# A nanobody against a nuclear transport factor 2 family protein from Virgibacillus

The surface covered by this nanobody included parts of two target helices, a neighboring strand and the loops beside them, and mixed polar groups with hydrophobic side chains. The target was a nuclear transport factor 2 family protein from Virgibacillus, possibly a single domain of it. All structures and binding outcomes described here came from computational prediction, and none was measured experimentally.

Target sequence: MNRKQAYDFLTEVYQEILVAMRIEKIPYYFSKNYIQTTDGVSSNITEFTNHISALNEVVNSISISPFYDFLFDEKKQTVTLRYTVAVDKIDGNTGEIEVIAIFELSDNLILRCNEQSCPLNQDEELKQLAKINY

Starting nanobody: QVQLQESGGGLVQAGGSLRLSCAASGRTANLNGFAWFRQTPGKEREFVAAIRLESGFTLYADSVKGRLTISRGNAKNTVSLQMNVLKPDDTAVYYCAARVRLRYGSATYWGQGTQVTVSS

In silico complex, binder last:
Amino acid sequence: MNRKQAYDFLTEVYQEILVAMRIEKIPYYFSKNYIQTTDGVSSNITEFTNHISALNEVVNSISISPFYDFLFDEKKQTVTLRYTVAVDKIDGNTGEIEVIAIFELSDNLILRCNEQSCPLNQDEELKQLAKINY
Amino acid sequence: QVQLQESGGGLVQAGGSLRLSCAASGRTANLNGFAWFRQTPGKEREFVAAIRLESGFTLYADSVKGRLTISRGNAKNTVSLQMNVLKPDDTAVYYCAARVRLRYGSATYWGQGTQVTVSS
Repeated sequence: MNRKQAYDFLTEVYQEILVAMRIEKIPYYFSKNYIQTTDGVSSNITEFTNHISALNEVVNSISISPFYDFLFDEKKQTVTLRYTVAVDKIDGNTGEIEVIAIFELSDNLILRCNEQSCPLNQDEELKQLAKINY
Repeated sequence: QVQLQESGGGLVQAGGSLRLSCAASGRTANLNGFAWFRQTPGKEREFVAAIRLESGFTLYADSVKGRLTISRGNAKNTVSLQMNVLKPDDTAVYYCAARVRLRYGSATYWGQGTQVTVSS
């Protein structure tokens, strides 16, 4: 991918998978060998899919900001980006999380992501929500 | 665009039971869940319980676990809150909330509320 293609691709991924929670579309964007590392905890594609399913049960909605730091290495097919997540939970609590993530792309799919999260309102429950599994 | 009608509130002695119901009407095509909140005068509205219509997933406030049960009602777009072993601290106006999924985000619609009073 070139830079514009990578930006548009990752924008679509976040809109369809995280915001719209279209879990059936995960294979369109992610390698079957996908590994996600969030705050030092790694998950394979199955565990990642279960995480999105768990989020769907406990939130009314998730929205994201535009990417405000988008750095692309075309030769390595590697993206670094930053953005803010706004969460409206089913219990009425809301909050914001800042994320910095590094994506490795391969064959026009996401192969790997390493990310760190920071709740902006110091809410420990939001930090646990980012790591929720069954 | 979604209207909610609560029912089933009233006066009950401590240790007693009540069953609240809420029915949604109007534009309910994208209705994905219900919640119950409660409020006493001078305090903020407090979460009680929620249910997802598709999965049946439920969530409860710690203060009501084991005593209150949220369930899908018999009629379409209806939710119930079975309230057992009621305490004076459960006295409040109980509000039904309906959640509608949008492409991005959600909308919440509120009922008028129903009074529950638990006497000692």

Residues were numbered sequentially along each chain, without an antibody numbering scheme. Every mutation was in the binder, and each mutant was made from the best design so far and compared with it.

## The CDR2 and CDR3 contacts

With phenylalanine in place of Arg52, isoleucine in place of Phe57 and tyrosine in place of Ser106, the binder was predicted to bind less tightly. In CDR2, Arg52 had hydrogen-bonded to the backbone of target Asn56, Glu57 and Val59, and Phe57 had rested against target Glu57, Val58 and Ile90. Ser106, in CDR3, had lain against target Asn60. The mutant could not be placed reliably. A phenyl ring cannot replace arginine's hydrogen bonds, a plausible cause, although the other mutations may have contributed.

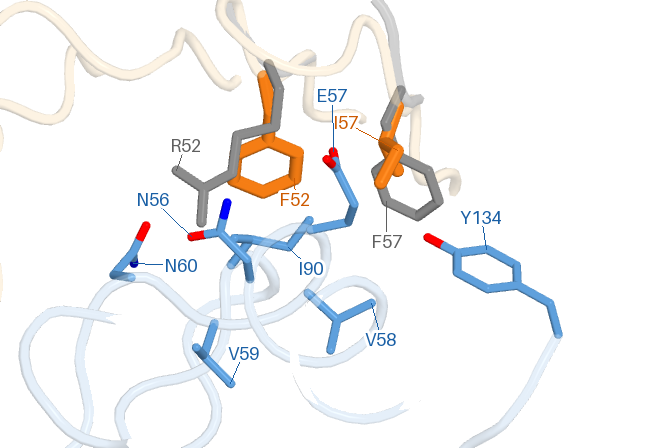
Phenylalanine at 52 and isoleucine at 57, overlaid on the earlier pose near target Asn56 to Asn60 and Ile90, with old side chains gray, new ones orange and target residues blue. Dashes in these pictures mark polar contacts in a single prediction; the text counts only contacts that most of the models share.

Phenylalanine in place of each of Leu59, Arg101 and Tyr104 rendered the binder far less sticky in the prediction. Leu59 of CDR2 had contacted target Ile90, while in CDR3 Arg101 had hydrogen-bonded to target Asn56 and Tyr104 had lain on target Gln15 and Val19. No dependable pose emerged. Removal of polar groups or crowding at Ile90 could have been responsible.

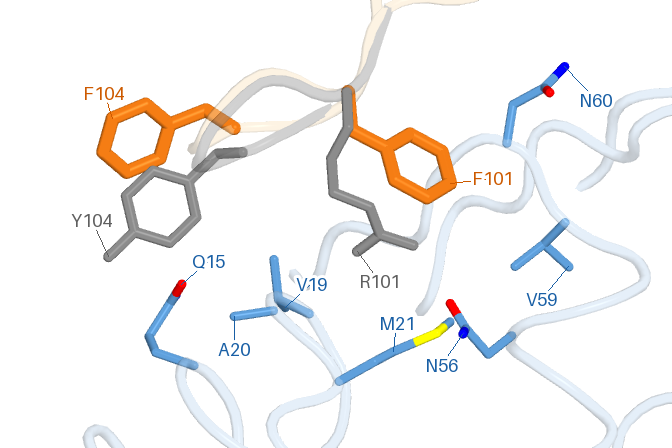
Phenylalanine at 101 and 104, overlaid on the earlier pose near target Gln15, Val19 and Asn56.

For the mutant with isoleucine in place of Arg52, valine in place of Leu59 and leucine in place of Arg103, predicted affinity fell sharply. Arg103 of CDR3 had formed a salt bridge with target Glu16 while lying near the like-charged target Arg22. The mutations removed that charge and the hydrogen-bonding group at 52, and shortened the side chain facing target Ile90. The pose became uncertain, and the effects could not be separated. The starting design remained the best so far.

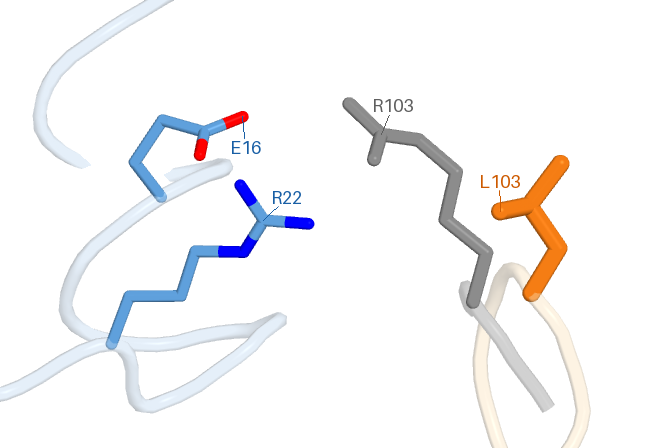
Leucine at 103, overlaid on the earlier pose beside target Glu16 and Arg22.

## CDR3 positions 103 to 106 and CDR2 position 52

All told, the mutant with alanine in place of Gly105 was predicted to bind more strongly, and it was carried forward. The glycine had only grazed target Asn60 and Ser61, and the alanine made no lasting contact, but binder Arg99 gained a hydrogen bond to the backbone of target Ile90. Since alanine restricts a backbone more than glycine does, the benefit may have come through the shape of CDR3.

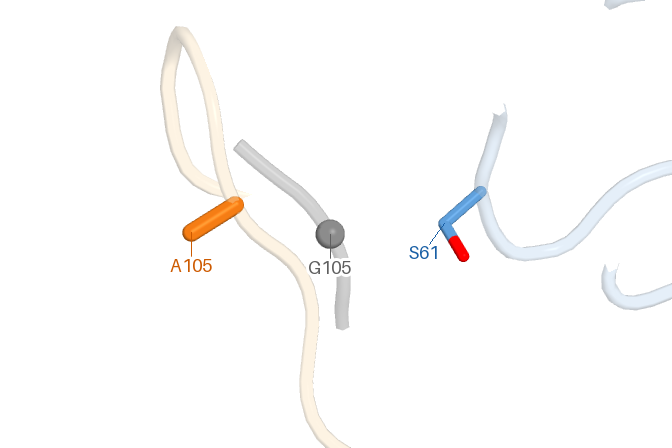
Alanine in place of Gly105, near target Ser61.

With lysine in place of Arg52, the binder was expected to bind about as tightly as the best design so far, and the mutation was not kept. Arginine had hydrogen-bonded to the backbone of target Glu57 and Val59. Lysine reached the backbone of Asn56 and Val59 and lay along Glu57. Either long, positive side chain apparently suited the backbone carbonyls at this helix end.

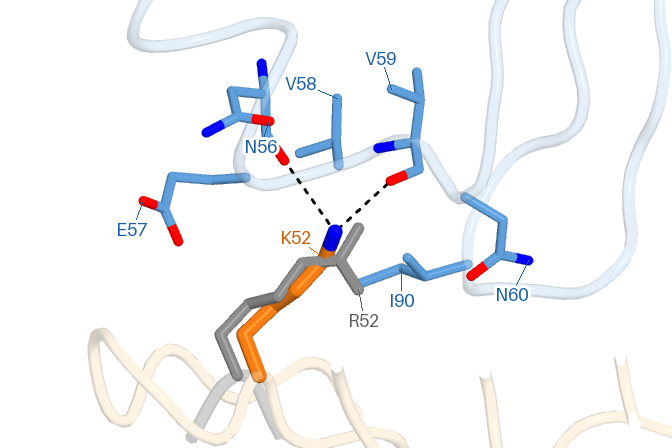
Lysine in place of Arg52, beside target Asn56 to Asn60 and Ile90.

Aspartate in place of Ser55, lysine in place of Arg103 and tryptophan in place of Tyr104 made the modelled binder much less sticky. Ser55 of CDR2 had hydrogen-bonded to target Glu57. Arg103 had paired with target Glu16, close to target Arg22 and Lys25, and Tyr104 had hydrogen-bonded to Glu16 while contacting Gln15 and Ala20. The mutant had no trustworthy pose. Aspartate would put a negative charge beside a glutamate, and tryptophan lacks tyrosine's hydroxyl, so either might have been costly.

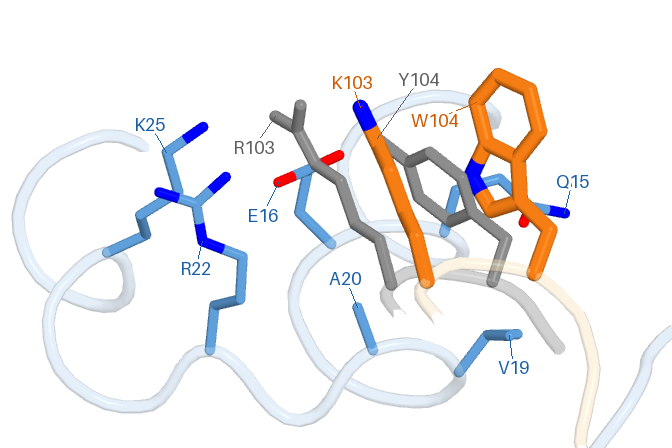
Tryptophan at 104 and lysine at 103, overlaid on the earlier pose near target Gln15, Glu16, Ala20 and Arg22.

For the mutant with lysine in place of Arg52, threonine in place of Ala105 and alanine in place of Ser106, computed affinity rose, and all three mutations were kept. Lysine made the same contacts as when tested alone. Position 105 still had no steady partner, and position 106 still only brushed target Asn60 and Ser61, but binder Tyr104 gained contact with target Val19. Because lysine alone had been neutral, the CDR3 mutations may have helped by adjusting the loop.

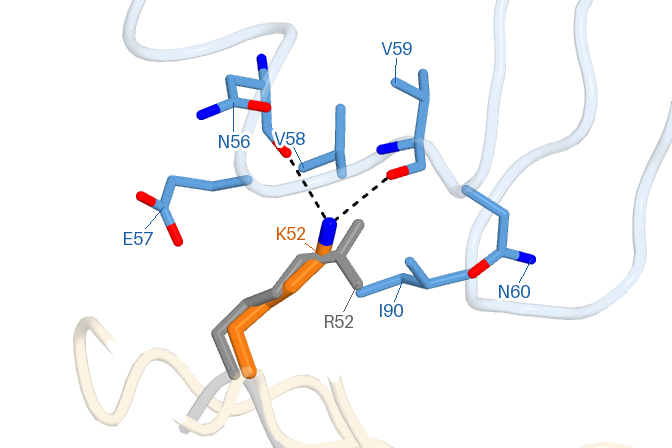
Lysine in place of Arg52 in the triple mutant, beside target Asn56, Glu57 and Val59.

Overall, the mutant with glycine in place of Asn30, arginine in place of Lys52 and glycine in place of Arg103 bound more strongly in the prediction and became the best design so far. Position 30, in CDR1, had no steady contact before or after, and arginine at 52 kept lysine's partners. Gly103 gave up the salt bridge to target Glu16 and only skimmed Ala20 and Arg22. Binder Arg101 gained contact with target Met21, while Tyr104 lost Val19. Relief of repulsion from Arg22 may have outweighed the lost salt bridge, although Gly103 was not tested alone.

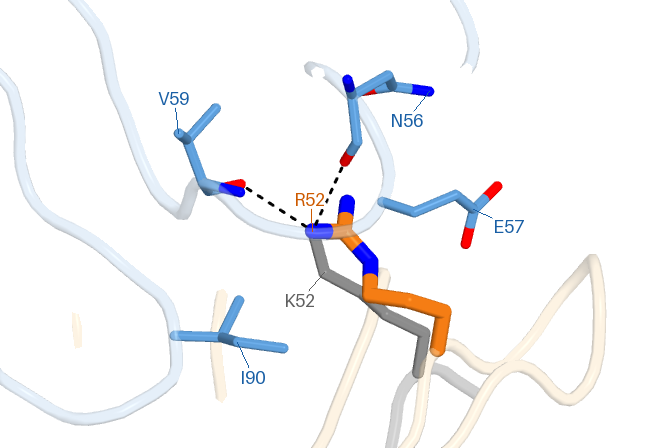
Arginine in place of Lys52, beside target Asn56, Glu57, Val59 and Ile90.

## CDR3 beside target Asn60 and Ile90

With phenylalanine in place of Arg99, the binder was predicted to bind far less tightly. This CDR3 arginine had lain against target Asn60 and hydrogen-bonded both to it and to the backbone of target Ile90. The mutant could not be positioned with confidence, suggesting that in this version of the loop a ring did not make up for those bonds.

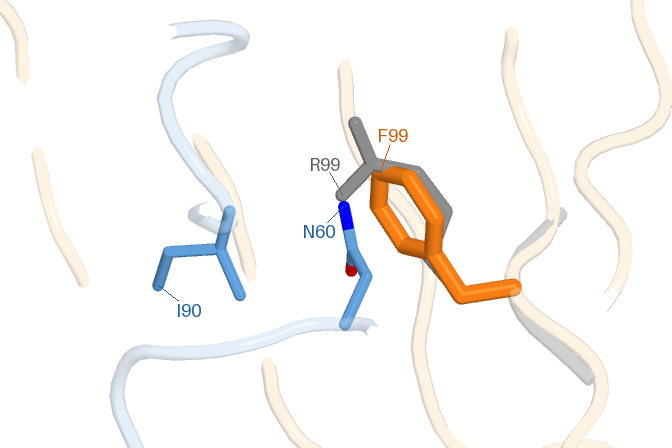
Phenylalanine at 99, overlaid on the earlier pose near target Asn60 and Ile90.

Asparagine in place of Gly30, phenylalanine in place of Arg99 and serine in place of Ala106 left the binder much less sticky in the model. The pose shifted, and Phe99 had no steady contact where arginine had held target Asn60 and Ile90. Position 106 exchanged its contact with target Ser61 for a backbone hydrogen bond with target Lys89, and Asn30 grazed target Val41. Binder Leu59 lost target Ile90, and Arg101 lost Met21. The two reversions thus failed to rescue Phe99.

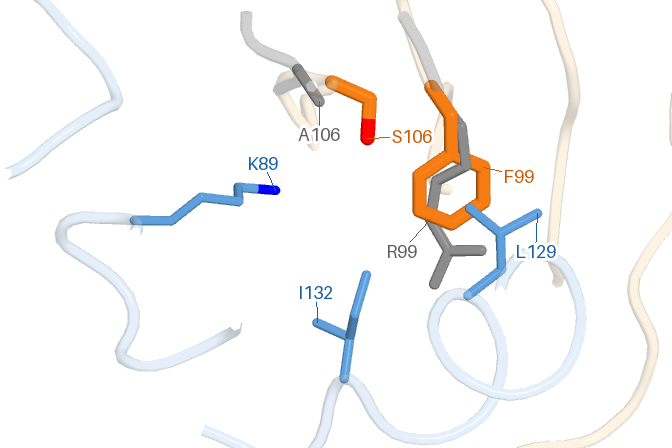
Phenylalanine at 99 and serine at 106 near target Lys89, Leu129 and Ile132, with the earlier binder overlaid on the new pose.

For the mutant with phenylalanine in place of Leu59, tyrosine in place of Arg99 and valine in place of Arg101, predicted affinity dropped steeply, and no reliable pose was found. Arg101 had contacted target Met21 and hydrogen-bonded to target Asn56 and the backbone of Val59 and Asn60, which a short, nonpolar valine side chain could not reproduce. Arg99's bonding group was also removed, and the side chain facing target Ile90 from position 59 was enlarged, so no single cause could be assigned.

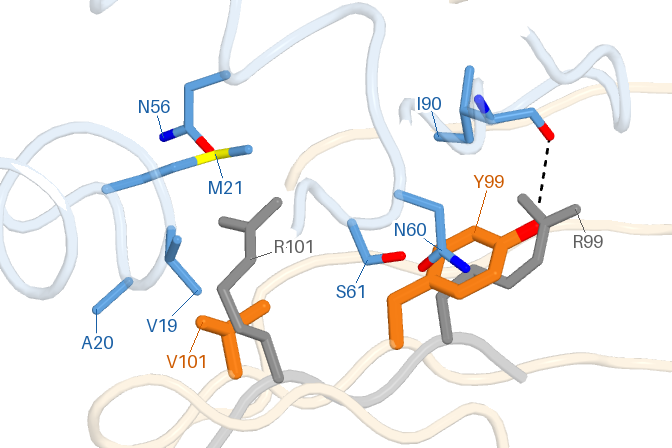
Valine at 101 and tyrosine at 99, near target Met21, Asn56, Asn60 and Ile90.

## The CDR2 face and the surrounding loops

Taken together, lysine in place of Ser55, valine in place of Phe57 and leucine in place of Thr108 gave much weaker predicted binding. Ser55 had hydrogen-bonded to target Glu57, Phe57 had covered target Glu57, Val58 and Ile90, and Thr108 of CDR3 had just reached target Asn60. The pose was unresolved. A charge complementary to Glu57 was evidently not enough, perhaps because valine covered less surface than the ring.

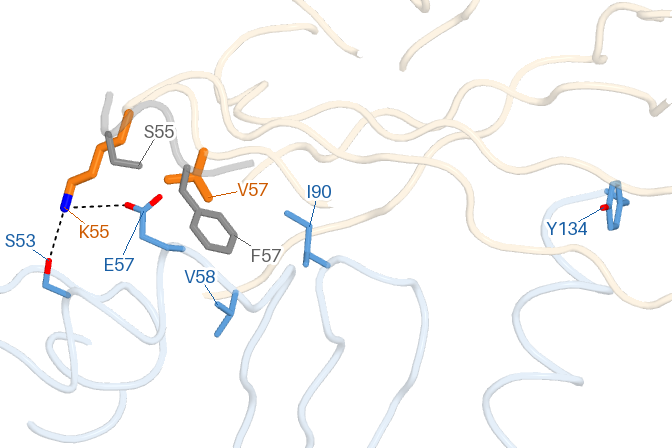
Valine at 57 and lysine at 55, near target Glu57, Val58 and Ile90.

With glutamate in place of Ala29, the binder was expected to bind about as tightly as before, and the mutation was not kept. Neither residue at this CDR1 position made steady contact with the target, consistent with the added charge having little effect.

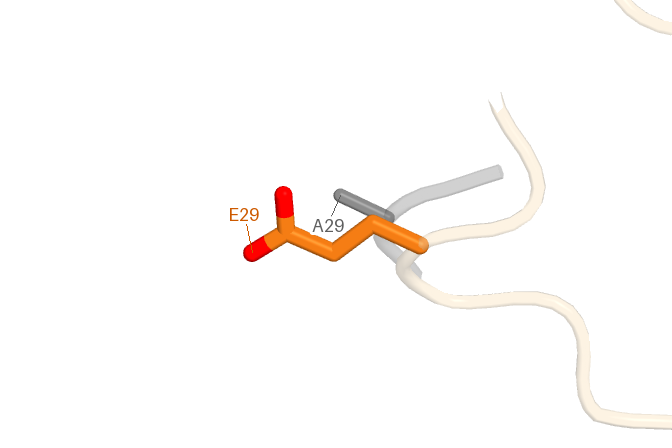
Glutamate in place of Ala29, with no target residue close enough to be drawn.

Isoleucine in place of Leu102 rendered the modelled binder neither more nor less sticky to any clear degree, and leucine was retained. This CDR3 position had no lasting target contact with either of these similar side chains.

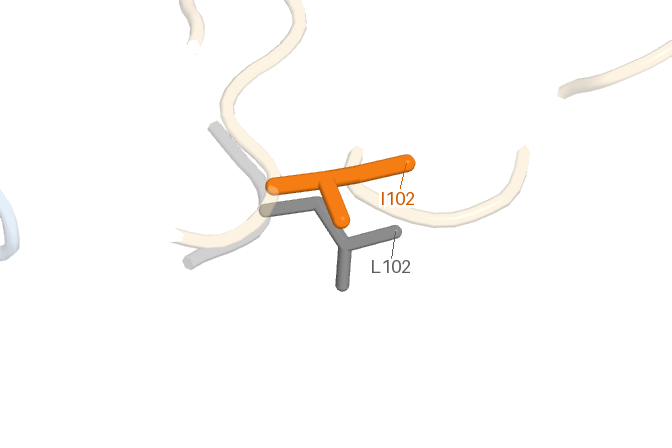
Isoleucine in place of Leu102, with no target residue near enough to appear.

For the mutant with arginine in place of Ala50, tyrosine in place of Phe57 and arginine in place of Gly103, computed affinity fell markedly, and the pose was uncertain. Ala50 of CDR2 and Phe57 had both contacted target Ile90, while Gly103 had lightly touched target Ala20 and Arg22. Arginine at 50 may have crowded Ile90, and arginine at 103 would have restored the like charge near Arg22. The tyrosine's share was unknown.

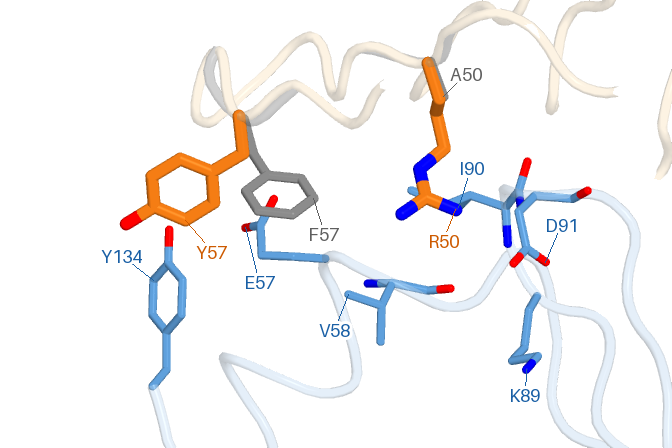
Tyrosine at 57 and arginine at 50, overlaid on the earlier pose near target Glu57, Val58, Ile90 and Asp91.

All told, the mutant with glutamate in place of Ala29, phenylalanine in place of Arg99 and asparagine in place of Ala107 was predicted to bind more strongly, and it was kept. Phe99 lacked arginine's hydrogen bonds but now lay against target Asn60 and Ile90. Glu29 stayed without steady contact. Asn107 brushed target Asn60, where alanine had made no lasting contact, and binder Thr108 gained a hydrogen bond to it. Alone, Phe99 had been strongly unfavorable and Glu29 neutral. Asn107 may therefore have helped the loop accommodate the ring while Thr108 supplied a polar partner for Asn60, although Asn107 was never tested separately.

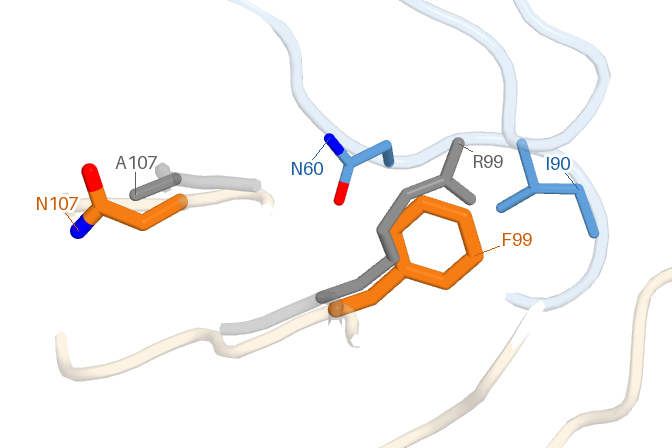
Phenylalanine at 99 and asparagine at 107, beside target Asn60 and Ile90.

## The interface as a whole

This last mutant was the best design overall, with a confidently modelled interface and far stronger predicted binding than the start. Its differences from the start were Glu29, Gly30, Phe99, Gly103, Thr105, Ala106 and Asn107.

Final nanobody: QVQLQESGGGLVQAGGSLRLSCAASGRTEGLNGFAWFRQTPGKEREFVAAIRLESGFTLYADSVKGRLTISRGNAKNTVSLQMNVLKPDDTAVYYCAAFVRLGYTANTYWGQGTQVTVSS

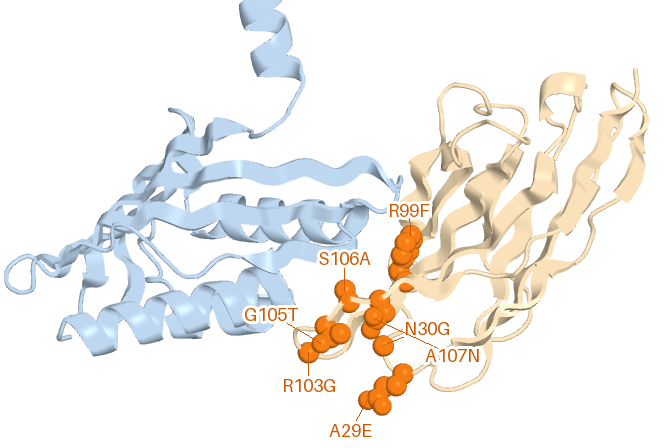
The final complex, with the target pale blue, the binder pale orange and side chains that differ from the start shown as orange spheres.

The predictions favored long hydrogen-bond donors facing the target stretch from Asn56 to Asn60: arginine or lysine at binder position 52, and arginine at 101, which also lay against target Ala20 and Met21. Binder Ser55 and Tyr104 offered hydroxyls to target Glu57 and Glu16, respectively. Nonpolar side chains covered the neighboring surface, with binder Ala50, Leu59 and Phe99 on target Ile90, Phe57 on Glu57 and Val58, and the unvaried framework residues Phe37 and Phe47 at Asp91. Apart from 52 and 99, these positions were varied only in combination, if at all, so their individual requirements remained inferences.

In CDR3, the predictions favored alanine or threonine over glycine at 105 and, in combination with other mutations, glycine at 103 near target Arg22. Phenylalanine at 99 was favored only alongside Glu29 and Asn107, with Thr108 bonded to target Asn60. The changes to avoid, on this computed evidence, were nonpolar residues at 52 or 101, added bulk at 50 or 59, small aliphatic replacements for Phe57, an acid facing target Glu57, and removal of Arg99 without another polar partner for target Asn60.